# Side-chain replacements in a nanobody directed at an SMI1/KNR4 family protein

The target is an SMI1/KNR4 family protein from Streptomyces, possibly a single domain of it.

Target sequence: MASSQLPPGWTLEEIRRVSGDREARPLHTARVVTGWPVQSGRLRPEIVLGFHDLCLVKAVNDEDWYMGSLNDDGSVTCWSVYGNFYDALRGL

Starting nanobody (the binder), numbered sequentially rather than by an antibody scheme: DVQLVESGGGSVQAGGSLRLSCAASGKIFSNNPRGWFRQAPGKEREGVAAGISRTNKTYYADSVKGRFTVSLDNAENTVYLQMNSLKPEDTALYYCAAVVRTRTPDGKYEPEEYWGQGTQVTVSS

Predicted structure:
């Protein structure tokens, strides 16, 4: 279940260049990811990318990309959404 | 800085309708979530409805599905809650809230939750 994937068609170097974060990295999906408000429930992450204290998340069966905070306990709380990956990277 | 001001609360008989409005001052973007929460006396605050206008994604608590509708107007920087078929159980203080990245004193942009003061909705049987 846990994985560290990149979006199809993207390399880590491209992700780092476009986001401006030279430490951007894929993260394991075995973590709790929730939307906002918290009552909307958990997302099922397919791809999780870390950008210091921020994350971009692609969820199973969802075409959008979520942006959230990487909490100290390793969970992610998502509070923004983008319709495509490039816009999400530029929103960081 | 963002400030949120609710209006439209009041008293209504069961079965009635009310429309809440939440005007924002400051920048809220189409990809920022906005929504409504409520707190009845002696109960924890709960999420009622929320949305993100860029993607049309919405959330509704099970107790309000089919009766309440959230809508967002980016041009007016306003979020609405249409409440139909109101029940006494809907009586609560209703808060508007949003999550927005704002500039911190150290020059970074951080996500922050902003809350209104609340507007009272009272539904009598």
């Amino acid at each position: 279940m846990a994985s560290s994937q990149l979006p199809p068609g993207w390399t880590l170097e491209e992700i780092r260049r476009v986001s401006g974060d030279r430490e951007a990295r894929p993260l394991h999906t075995a973590r709790v990811v929730t939307g906002w408000p918290v009552q909307s429930g958990r997302l099922r992450p397919e791809i999780v990318l870390g950008f210091h204290d921020l994350c971009l998340v692609k969820a199973v069966n969802d075409e959008d990309w979520y942006m959230g905070s990487l909490n100290d306990d390793g969970s992610v709380t998502c509070w923004s959404v983008y319709g495509n990956f490039y816009d999400a990277l530029r929103g960081l | 800085d963002v400030q949120l001001v609710e209006s439209g609360g009041g008293s209504v008989q069961a079965g009635g309708s009310l429309r809440l409005s939440c005007a924002a001052s400051g920048k809220i973007f189409s990809n920022n979530p906005r929504g409504w929460f409520r707190q009845a006396p002696g109960k924890e605050r709960e999420g009622v409805a929320a949305g993100i206008s860029r993607t049309n994604k919405t959330y509704y608590a099970d107790s309000v599905k089919g009766r309440f509708t959230v809508s967002l107007d980016n041009a007016e920087n306003t979020v609405y809650l249409q409440m139909n078929s109101l029940k006494p159980e809907d009586t609560a203080l209703y808060y508007c809230a949003a999550v927005v990245r704002t500039r911190t004193p150290d020059g970074k942009y951080e996500p922050e939750e902003y809350w209104g003061q609340g507007t009272q909705v009272t539904v009598s049987s």

Every structure and outcome described here is computed, and none rests on a binding measurement.

## Contacts of CDR2 and CDR3

Trial 1 changes binder Gly35 to Phe, Lys57 to His, Val99 to Ser and Pro111 to Phe. Lys57 forms salt bridges with target Asp62 and Asp64, Val99 and Pro111 rest on target Trp79, and Gly35 grazes target Trp36. The variant scores below the parent sequence, the best design so far. It has no reliable modelled pose, so lost charge pairing and disturbed packing are only possible explanations.

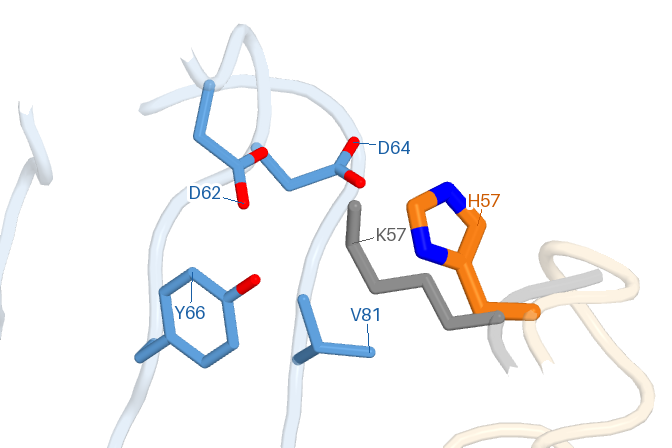
Lys57 to His, laid onto the parent's pose beside target Asp62, Asp64, Tyr66 and Val81, with the old side chain gray, the new one orange and target residues blue. Only one of the repeated predictions is pictured each time, with dashes for its possible hydrogen bonds; the text counts only contacts that most of the models share.

Trial 2 combines Thr55 to Ile, Asn56 to Gly, Arg101 to Pro and Thr102 to Val. Thr55 lies against target Asp64 and Val81, while Arg101 covers target Trp79 and hydrogen-bonds to the Gly91 backbone. The set is predicted to be damaging. The model cannot place it with confidence, leaving the cause unknown.

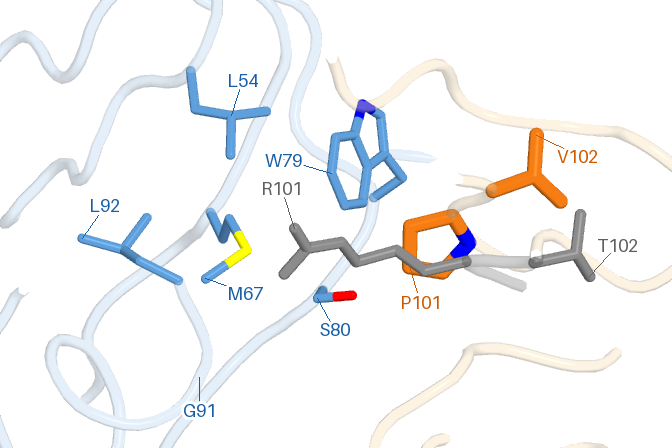
Arg101 to Pro and Thr102 to Val, with target Trp79, Gly91 and Leu92.

Trial 3 tests Thr55 to Val, Val99 to Met and Glu113 to Leu. Val99 spans target Trp36 and Trp79, and Glu113 hydrogen-bonds to the former. Predicted affinity is lower, again without a dependable pose. A long methionine may fit poorly between the rings, but its effect is not isolated.

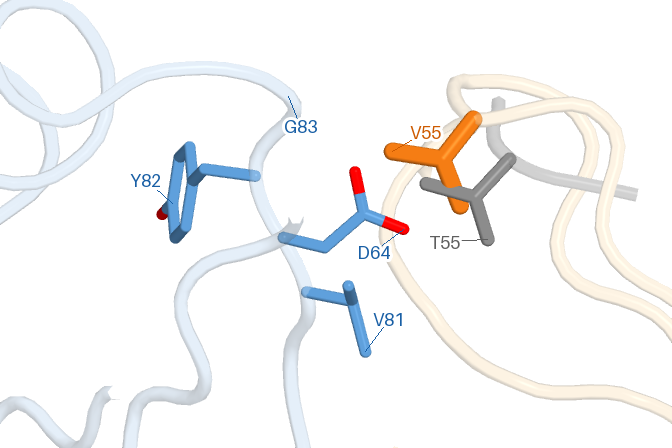
Thr55 to Val, with target Asp64, Val81 and Tyr82.

Trial 4 introduces Asn32 to Ser, Arg101 to Pro and Tyr109 to Leu. Asn32 brushes target Ser80, Arg101 contacts target Trp79 and Gly91, and Tyr109 has no stable partner. This design is more likely to bind, by the model, and becomes the parent sequence. Leu109 settles on target Leu54, Met67 and Trp79, Pro101 keeps the ring contact, and binder Arg103 gains a hydrogen bond to the backbone of target Leu92. Covering this nonpolar patch with leucine is a plausible source of the gain.

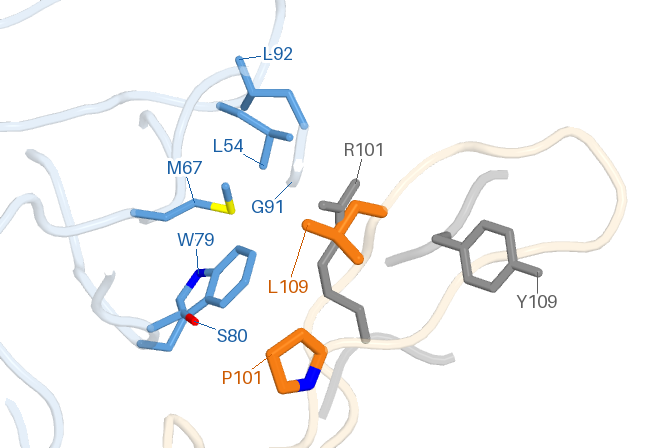
Arg101 to Pro and Tyr109 to Leu, with target Leu54, Met67 and Trp79.

## The target tryptophans and neighboring strands

In trial 5, the replacements are Arg54 to Gln, Val99 to Ile and Pro101 to Phe. Arg54 skims target Val81, Val99 meets both target tryptophans, and Pro101 meets Trp79. The result scores below the parent sequence. Ile99 and Phe101 reach target Trp79, but position 99 leaves Trp36, and binder Lys57 loses its salt bridge to target Asp62. The extra bulk may disturb how the binder sits.

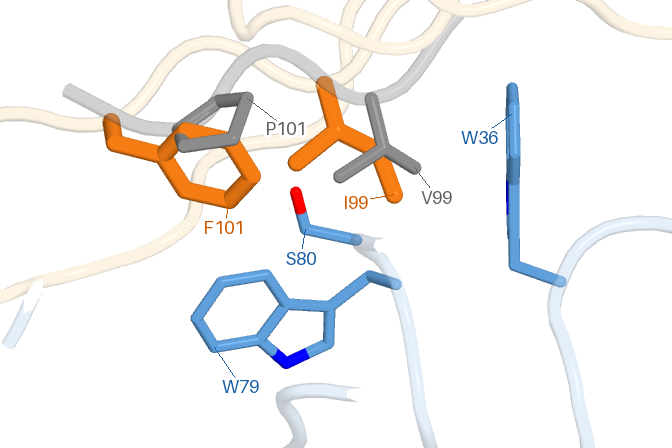
Val99 to Ile and Pro101 to Phe, with target Trp36 and Trp79.

Trial 6 comprises Pro33 to Ile, Thr55 to Ala, Ala97 to Ile and Glu113 to Arg. Pro33 touches both target tryptophans, Thr55 touches target Val81, and Ala97 and, marginally, Glu113 touch target Trp36. The set is predicted to be tolerated, with no gain, and is not retained. Ile33 and Ala55 preserve their contacts. Binder positions 97 and 99 leave the tryptophans while Tyr59 arrives at target Trp36, perhaps offsetting the loss.

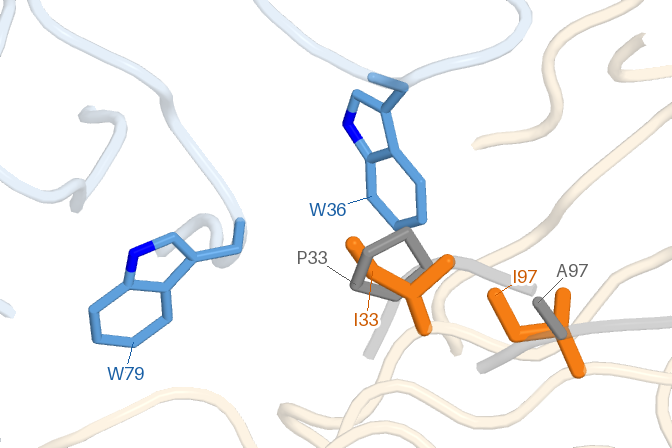
Pro33 to Ile and Ala97 to Ile, with target Trp36 and Trp79.

Trial 7 changes Arg34 to Trp, Gly35 to Asp, Lys57 to Pro and Arg103 to Asn. The first two sit at the edge of target Trp36, Lys57 pairs with target Asp62 and Asp64, and Arg103 bonds to the target backbone at Gly91 and Leu92. The combination is computed to be unfavorable. No trustworthy pose emerges, though proline cannot supply lysine's charge and asparagine lacks arginine's reach.

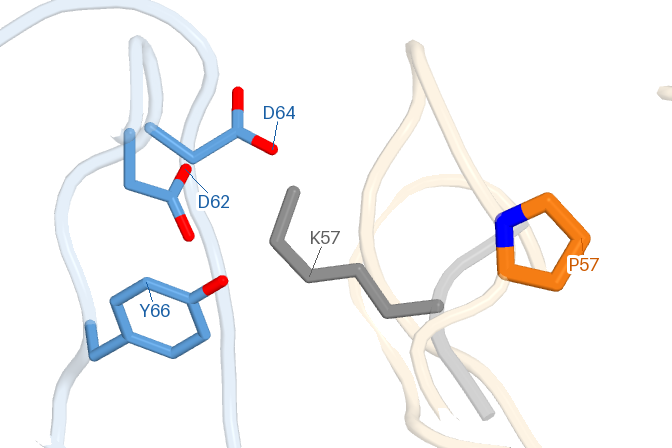
Lys57 to Pro, with target Asp62, Asp64 and Tyr66.

Trial 8 brings together Asn31 to Asp, Ile52 to Phe and Pro101 to Lys, whose original side chains contact target Ser80, Val81 and Trp79, respectively. Predicted affinity is about unchanged, and the parent sequence stays. Lys101 adds hydrogen bonds to target Tyr82 and the Gly91 backbone, and Phe52 extends to target Ser80. Asp31, however, loses the Ser80 hydrogen bond, and binder Leu109 trades target Trp79 for Leu92. These shifts may cancel.

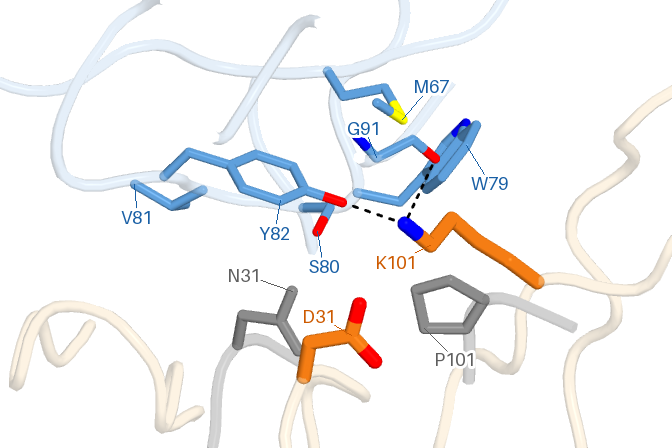
Pro101 to Lys and Asn31 to Asp, with target Trp79, Ser80, Tyr82 and Gly91.

Trial 9 pairs Arg103 to Asp with Glu113 to Phe. Arg103 bonds to the backbone of target Gly91 and Leu92, whereas Glu113 hardly reaches target Trp36. By the model, the variant is less likely to bind. Phe113 does pack against that tryptophan, but Asp103 is left without a partner and binder Leu109 slips off target Trp79. Aspartate cannot donate hydrogen bonds to backbone oxygens as arginine can, which probably contributes.

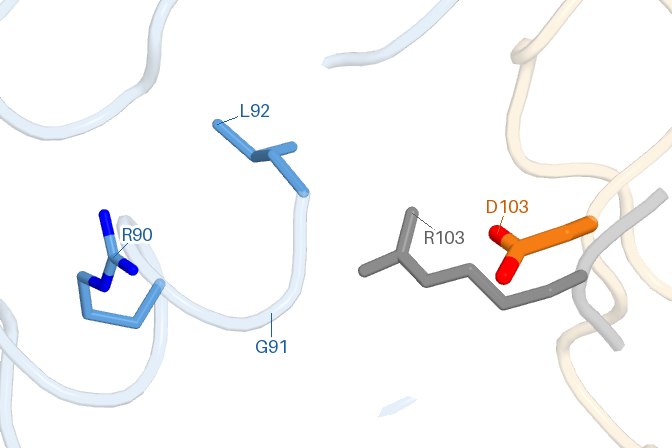
Arg103 to Asp, with target Arg90, Gly91 and Leu92.

## CDR1 and CDR2 around target Val81

Trial 10 consists of Ile52 to Val, Thr55 to Val and Thr102 to Val. Ile52 and Thr55 both lean on target Val81, and Thr102 makes no lasting contact. The set is predicted to be advantageous and is carried forward. Val55 contacts target Asp64, Val81 and Tyr82, binder Asn31 gains a backbone-to-backbone hydrogen bond with target Val81, and binder Arg54 pairs with target Asp87. Compact nonpolar side chains may help both loops settle against this strand. Val55 and Val102 each appeared earlier in a lower-scoring set, so accompanying replacements evidently matter.

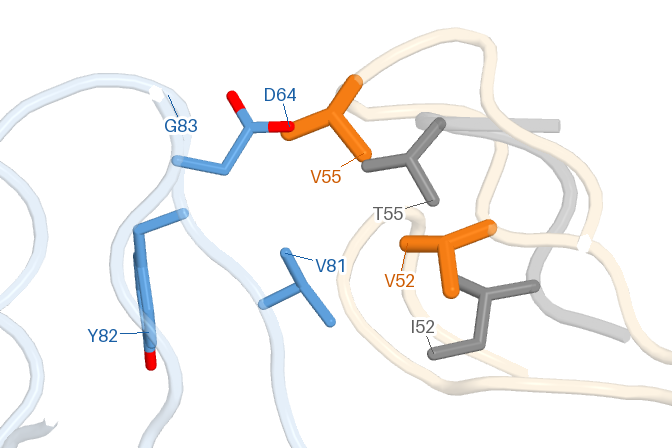
Thr55 to Val and Ile52 to Val, with target Asp64, Val81 and Tyr82.

Trial 11 applies Phe29 to Ser, Arg34 to Met and Glu113 to Asp. Phe29 has no regular target contact, and the other two only graze target Trp36. Predicted affinity falls. Met34 keeps its faint contact and Asp113 has none, differences too small to explain the result.

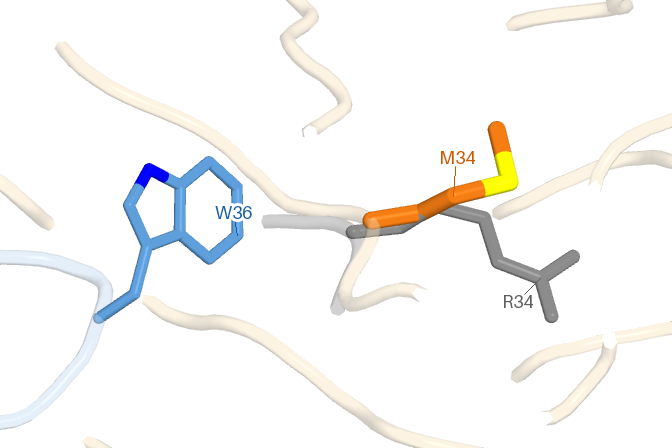
Arg34 to Met, with target Trp36.

Trial 12 repeats Phe29 to Ser and Glu113 to Asp, now with Arg54 to Ala and Asn56 to Gly. Arg54 lies on target Tyr82 and forms the salt bridge with Asp87, while Asn56 is free of the target. The variant scores above the parent sequence and replaces it. Although Ala54 gives up those contacts, binder Lys108 pairs with target Asp53 and Ala50 meets target Trp36. Binder Asn31 exchanges its hydrogen bonds to target Ser80 and Tyr82 for another to the Val81 backbone. Comparison with trial 11 suggests that losing Arg34 was costly there, that the smaller CDR2 residues help here, or both.

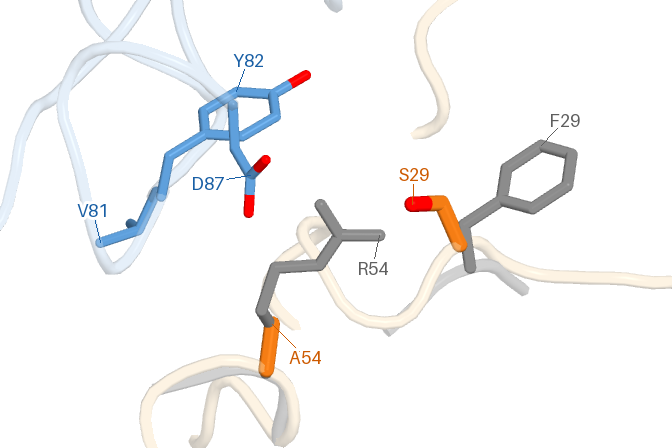
Arg54 to Ala and Phe29 to Ser, with target Val81, Tyr82 and Asp87.

Trial 13 tests Arg34 to Ile, Val52 to Leu, Val55 to Ser and Lys57 to His. Arg34 borders target Trp36, both valines touch target Val81, and Lys57 bridges target Asp62 and Asp64. The model computes these replacements to be unfavorable. Ser55 and His57 each hydrogen-bond to target Asp64, but the salt bridges and the packing at position 55 disappear. Neutral hydrogen bonds may be poor compensation at this acidic loop.

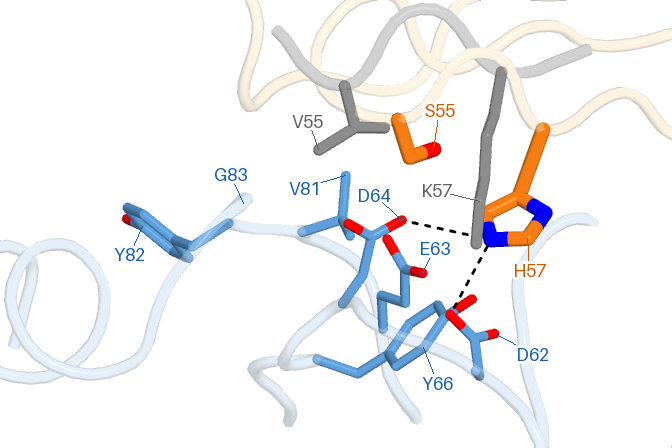
Lys57 to His and Val55 to Ser, with target Asp62, Asp64, Val81 and Tyr82.

Trial 14 combines Asn31 to Trp, Arg34 to Leu, Ala54 to Met and Lys57 to His. Asn31 bonds to the backbone of target Val81, Lys57 holds the target aspartates, and Arg34 and Ala54 make only glancing contacts. Predicted affinity is much lower. Trp31 keeps the main-chain hydrogen bond and packs against target Tyr82 and Asp87, but loses the side-chain bond to Val81. His57 bonds to target Tyr66 in place of the aspartates. The combined loss of polar contacts probably outweighs the added surface.

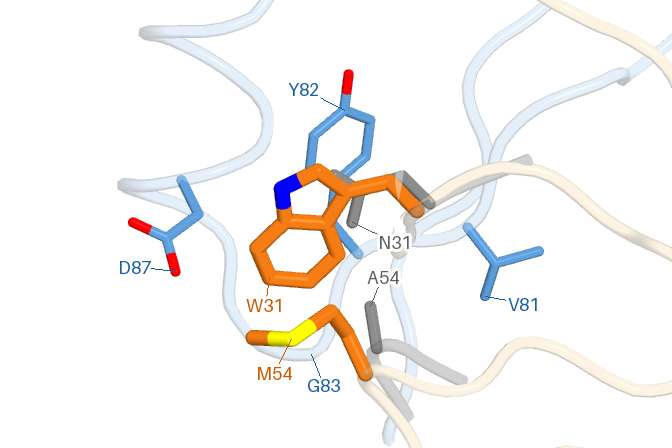
Asn31 to Trp and Ala54 to Met, with target Val81, Tyr82 and Asp87.

## The aromatic surface and its polar edges

In trial 15, Leu109 to Phe accompanies Pro111 to Ser. Both original residues rest on target Trp79, and Leu109 also reaches target Leu54. The pair is predicted to be strongly damaging. Ser111 stays on the ring, but Phe109 retains only target Leu54, and binder Arg103 loses its bond to target Leu92. Like the starting tyrosine, phenylalanine may fit this patch less well than leucine, and removing proline may also loosen CDR3.

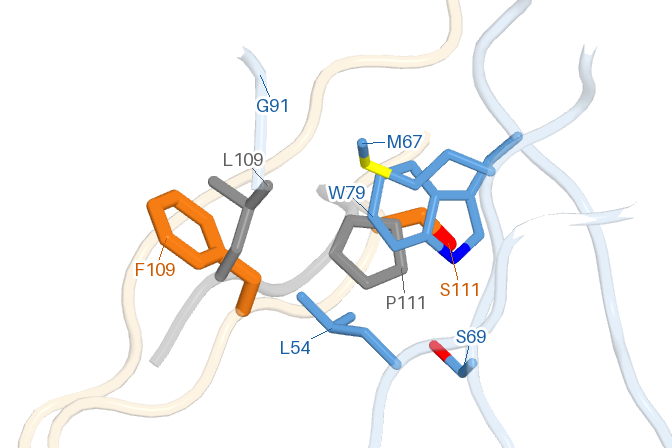
Leu109 to Phe and Pro111 to Ser, with target Leu54, Met67 and Trp79.

Trial 16 makes the replacements Ala50 to Ser and Val99 to Ala. Both positions contact target Trp36, and Val99 also contacts Trp79. The variant scores level with the parent sequence and is not adopted. Both new residues still meet target Trp36, suggesting that small side chains suffice here and that position 99 need not reach Trp79.

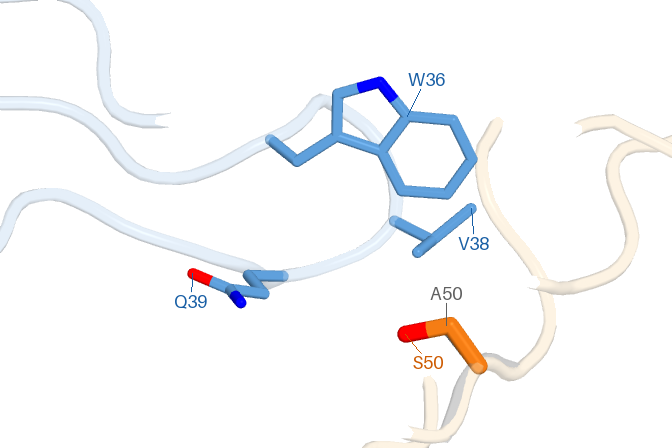
Ala50 to Ser, with target Trp36, Val38 and Gln39.

Trial 17 changes Arg34 to Ser, Tyr59 to Trp and Arg103 to Gly. Arg34 is at the margin of target Trp36, Tyr59 lies along target Val38 and Gln39, and Arg103 bonds to the backbone of target Leu92. This design is far less likely to bind, by the model. Its pose is too uncertain to interpret, although the other sets removing either arginine also score below their parents.

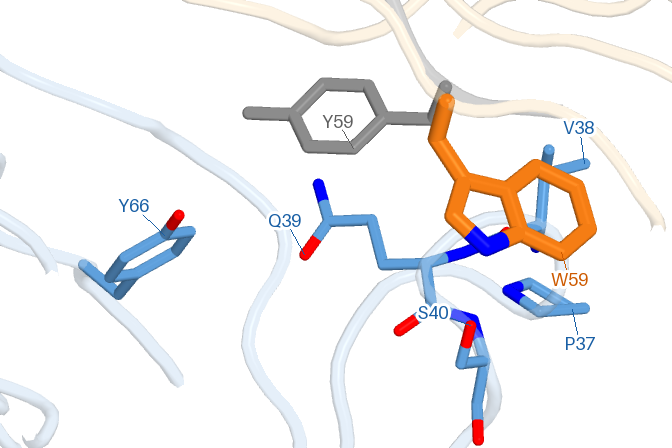
Tyr59 to Trp, laid onto the parent's pose, with target Pro37, Val38 and Gln39.

Trial 18 joins Ile28 to Thr with Glu110 to Lys, and neither original residue contacts the target consistently. The pair is computed to be favorable and enters the parent sequence. The new side chains also lack steady contacts, but binder Ser32 now hydrogen-bonds to target Ser80 and the Trp79 backbone, while Val99 leaves Trp79. The effect may be indirect. Glu110 lay near target Asp53 in the starting design, so reversing its charge could also ease repulsion.

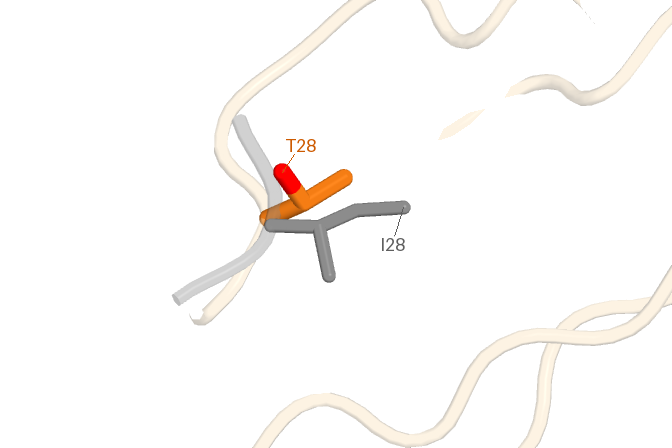
Ile28 to Thr, with no target residue close enough to be drawn.

Trial 19 tests Asn31 to Leu and Lys57 to Asp. Asn31 bonds to the backbone of target Val81, and Lys57 pairs with target Asp62 and Asp64. The variant scores far below the parent sequence. The pose shifts, Leu31 merely packs against target Val81, Asp57 only brushes target Ser40, and binder Ser32 loses its hydrogen bonds. Repulsion from the acidic loop and the loss of CDR1's hold on the strand probably both contribute.

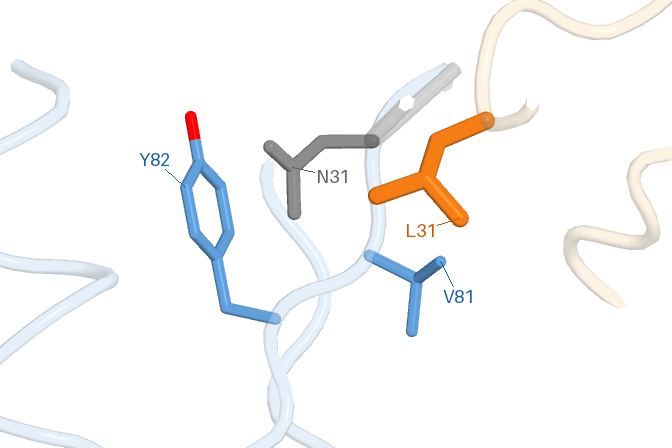
Asn31 to Leu, with target Val81 and Tyr82.

## The resulting interface

The best design carries the replacements from trials 4, 10, 12 and 18. It scores far above the starting nanobody, and its interface is predicted with confidence.

Final sequence: DVQLVESGGGSVQAGGSLRLSCAASGKTSSNSPRGWFRQAPGKEREGVAAGVSAVGKTYYADSVKGRFTVSLDNAENTVYLQMNSLKPEDTALYYCAAVVPVRTPDGKLKPEDYWGQGTQVTVSS

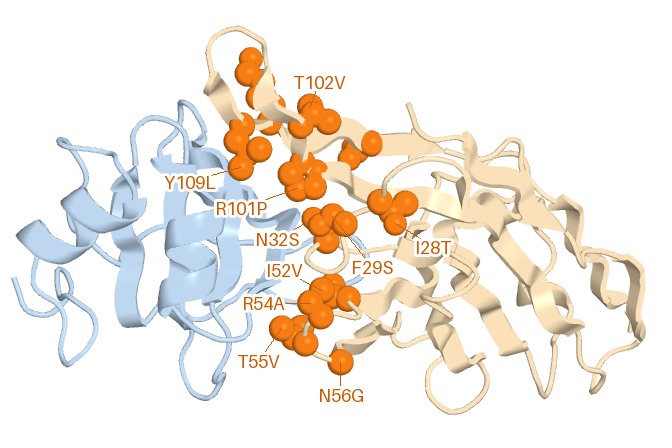
The final complex, with the target pale blue, the binder pale orange and side chains that differ from the start as orange spheres.

The predictions favor compact, mostly nonpolar side chains over the target's tryptophans. Binder Pro33, Ala50, Ala97 and Val99 join framework Phe37 on target Trp36, while Pro101, Leu109 and Pro111 cover target Trp79. Leucine at 109 also reaches target Leu54, and valines at 52 and 55 suit target Val81.

Around this packing, the model favors short polar side chains at binder positions 31 and 32 to hydrogen-bond with the target strand from Trp79 to Val81. It also favors lysine at 57 for target Asp62 and Asp64, and arginine at 103 for the backbone of target Leu92. Arg34 appears worth keeping, although its slight contact does not explain why.

The predictions argue against neutral or acidic residues at binder positions 57 and 103, nonpolar ones at 31, and aromatic ones at 109. Because replacements are always tested in groups, these preferences remain inferences about individual positions.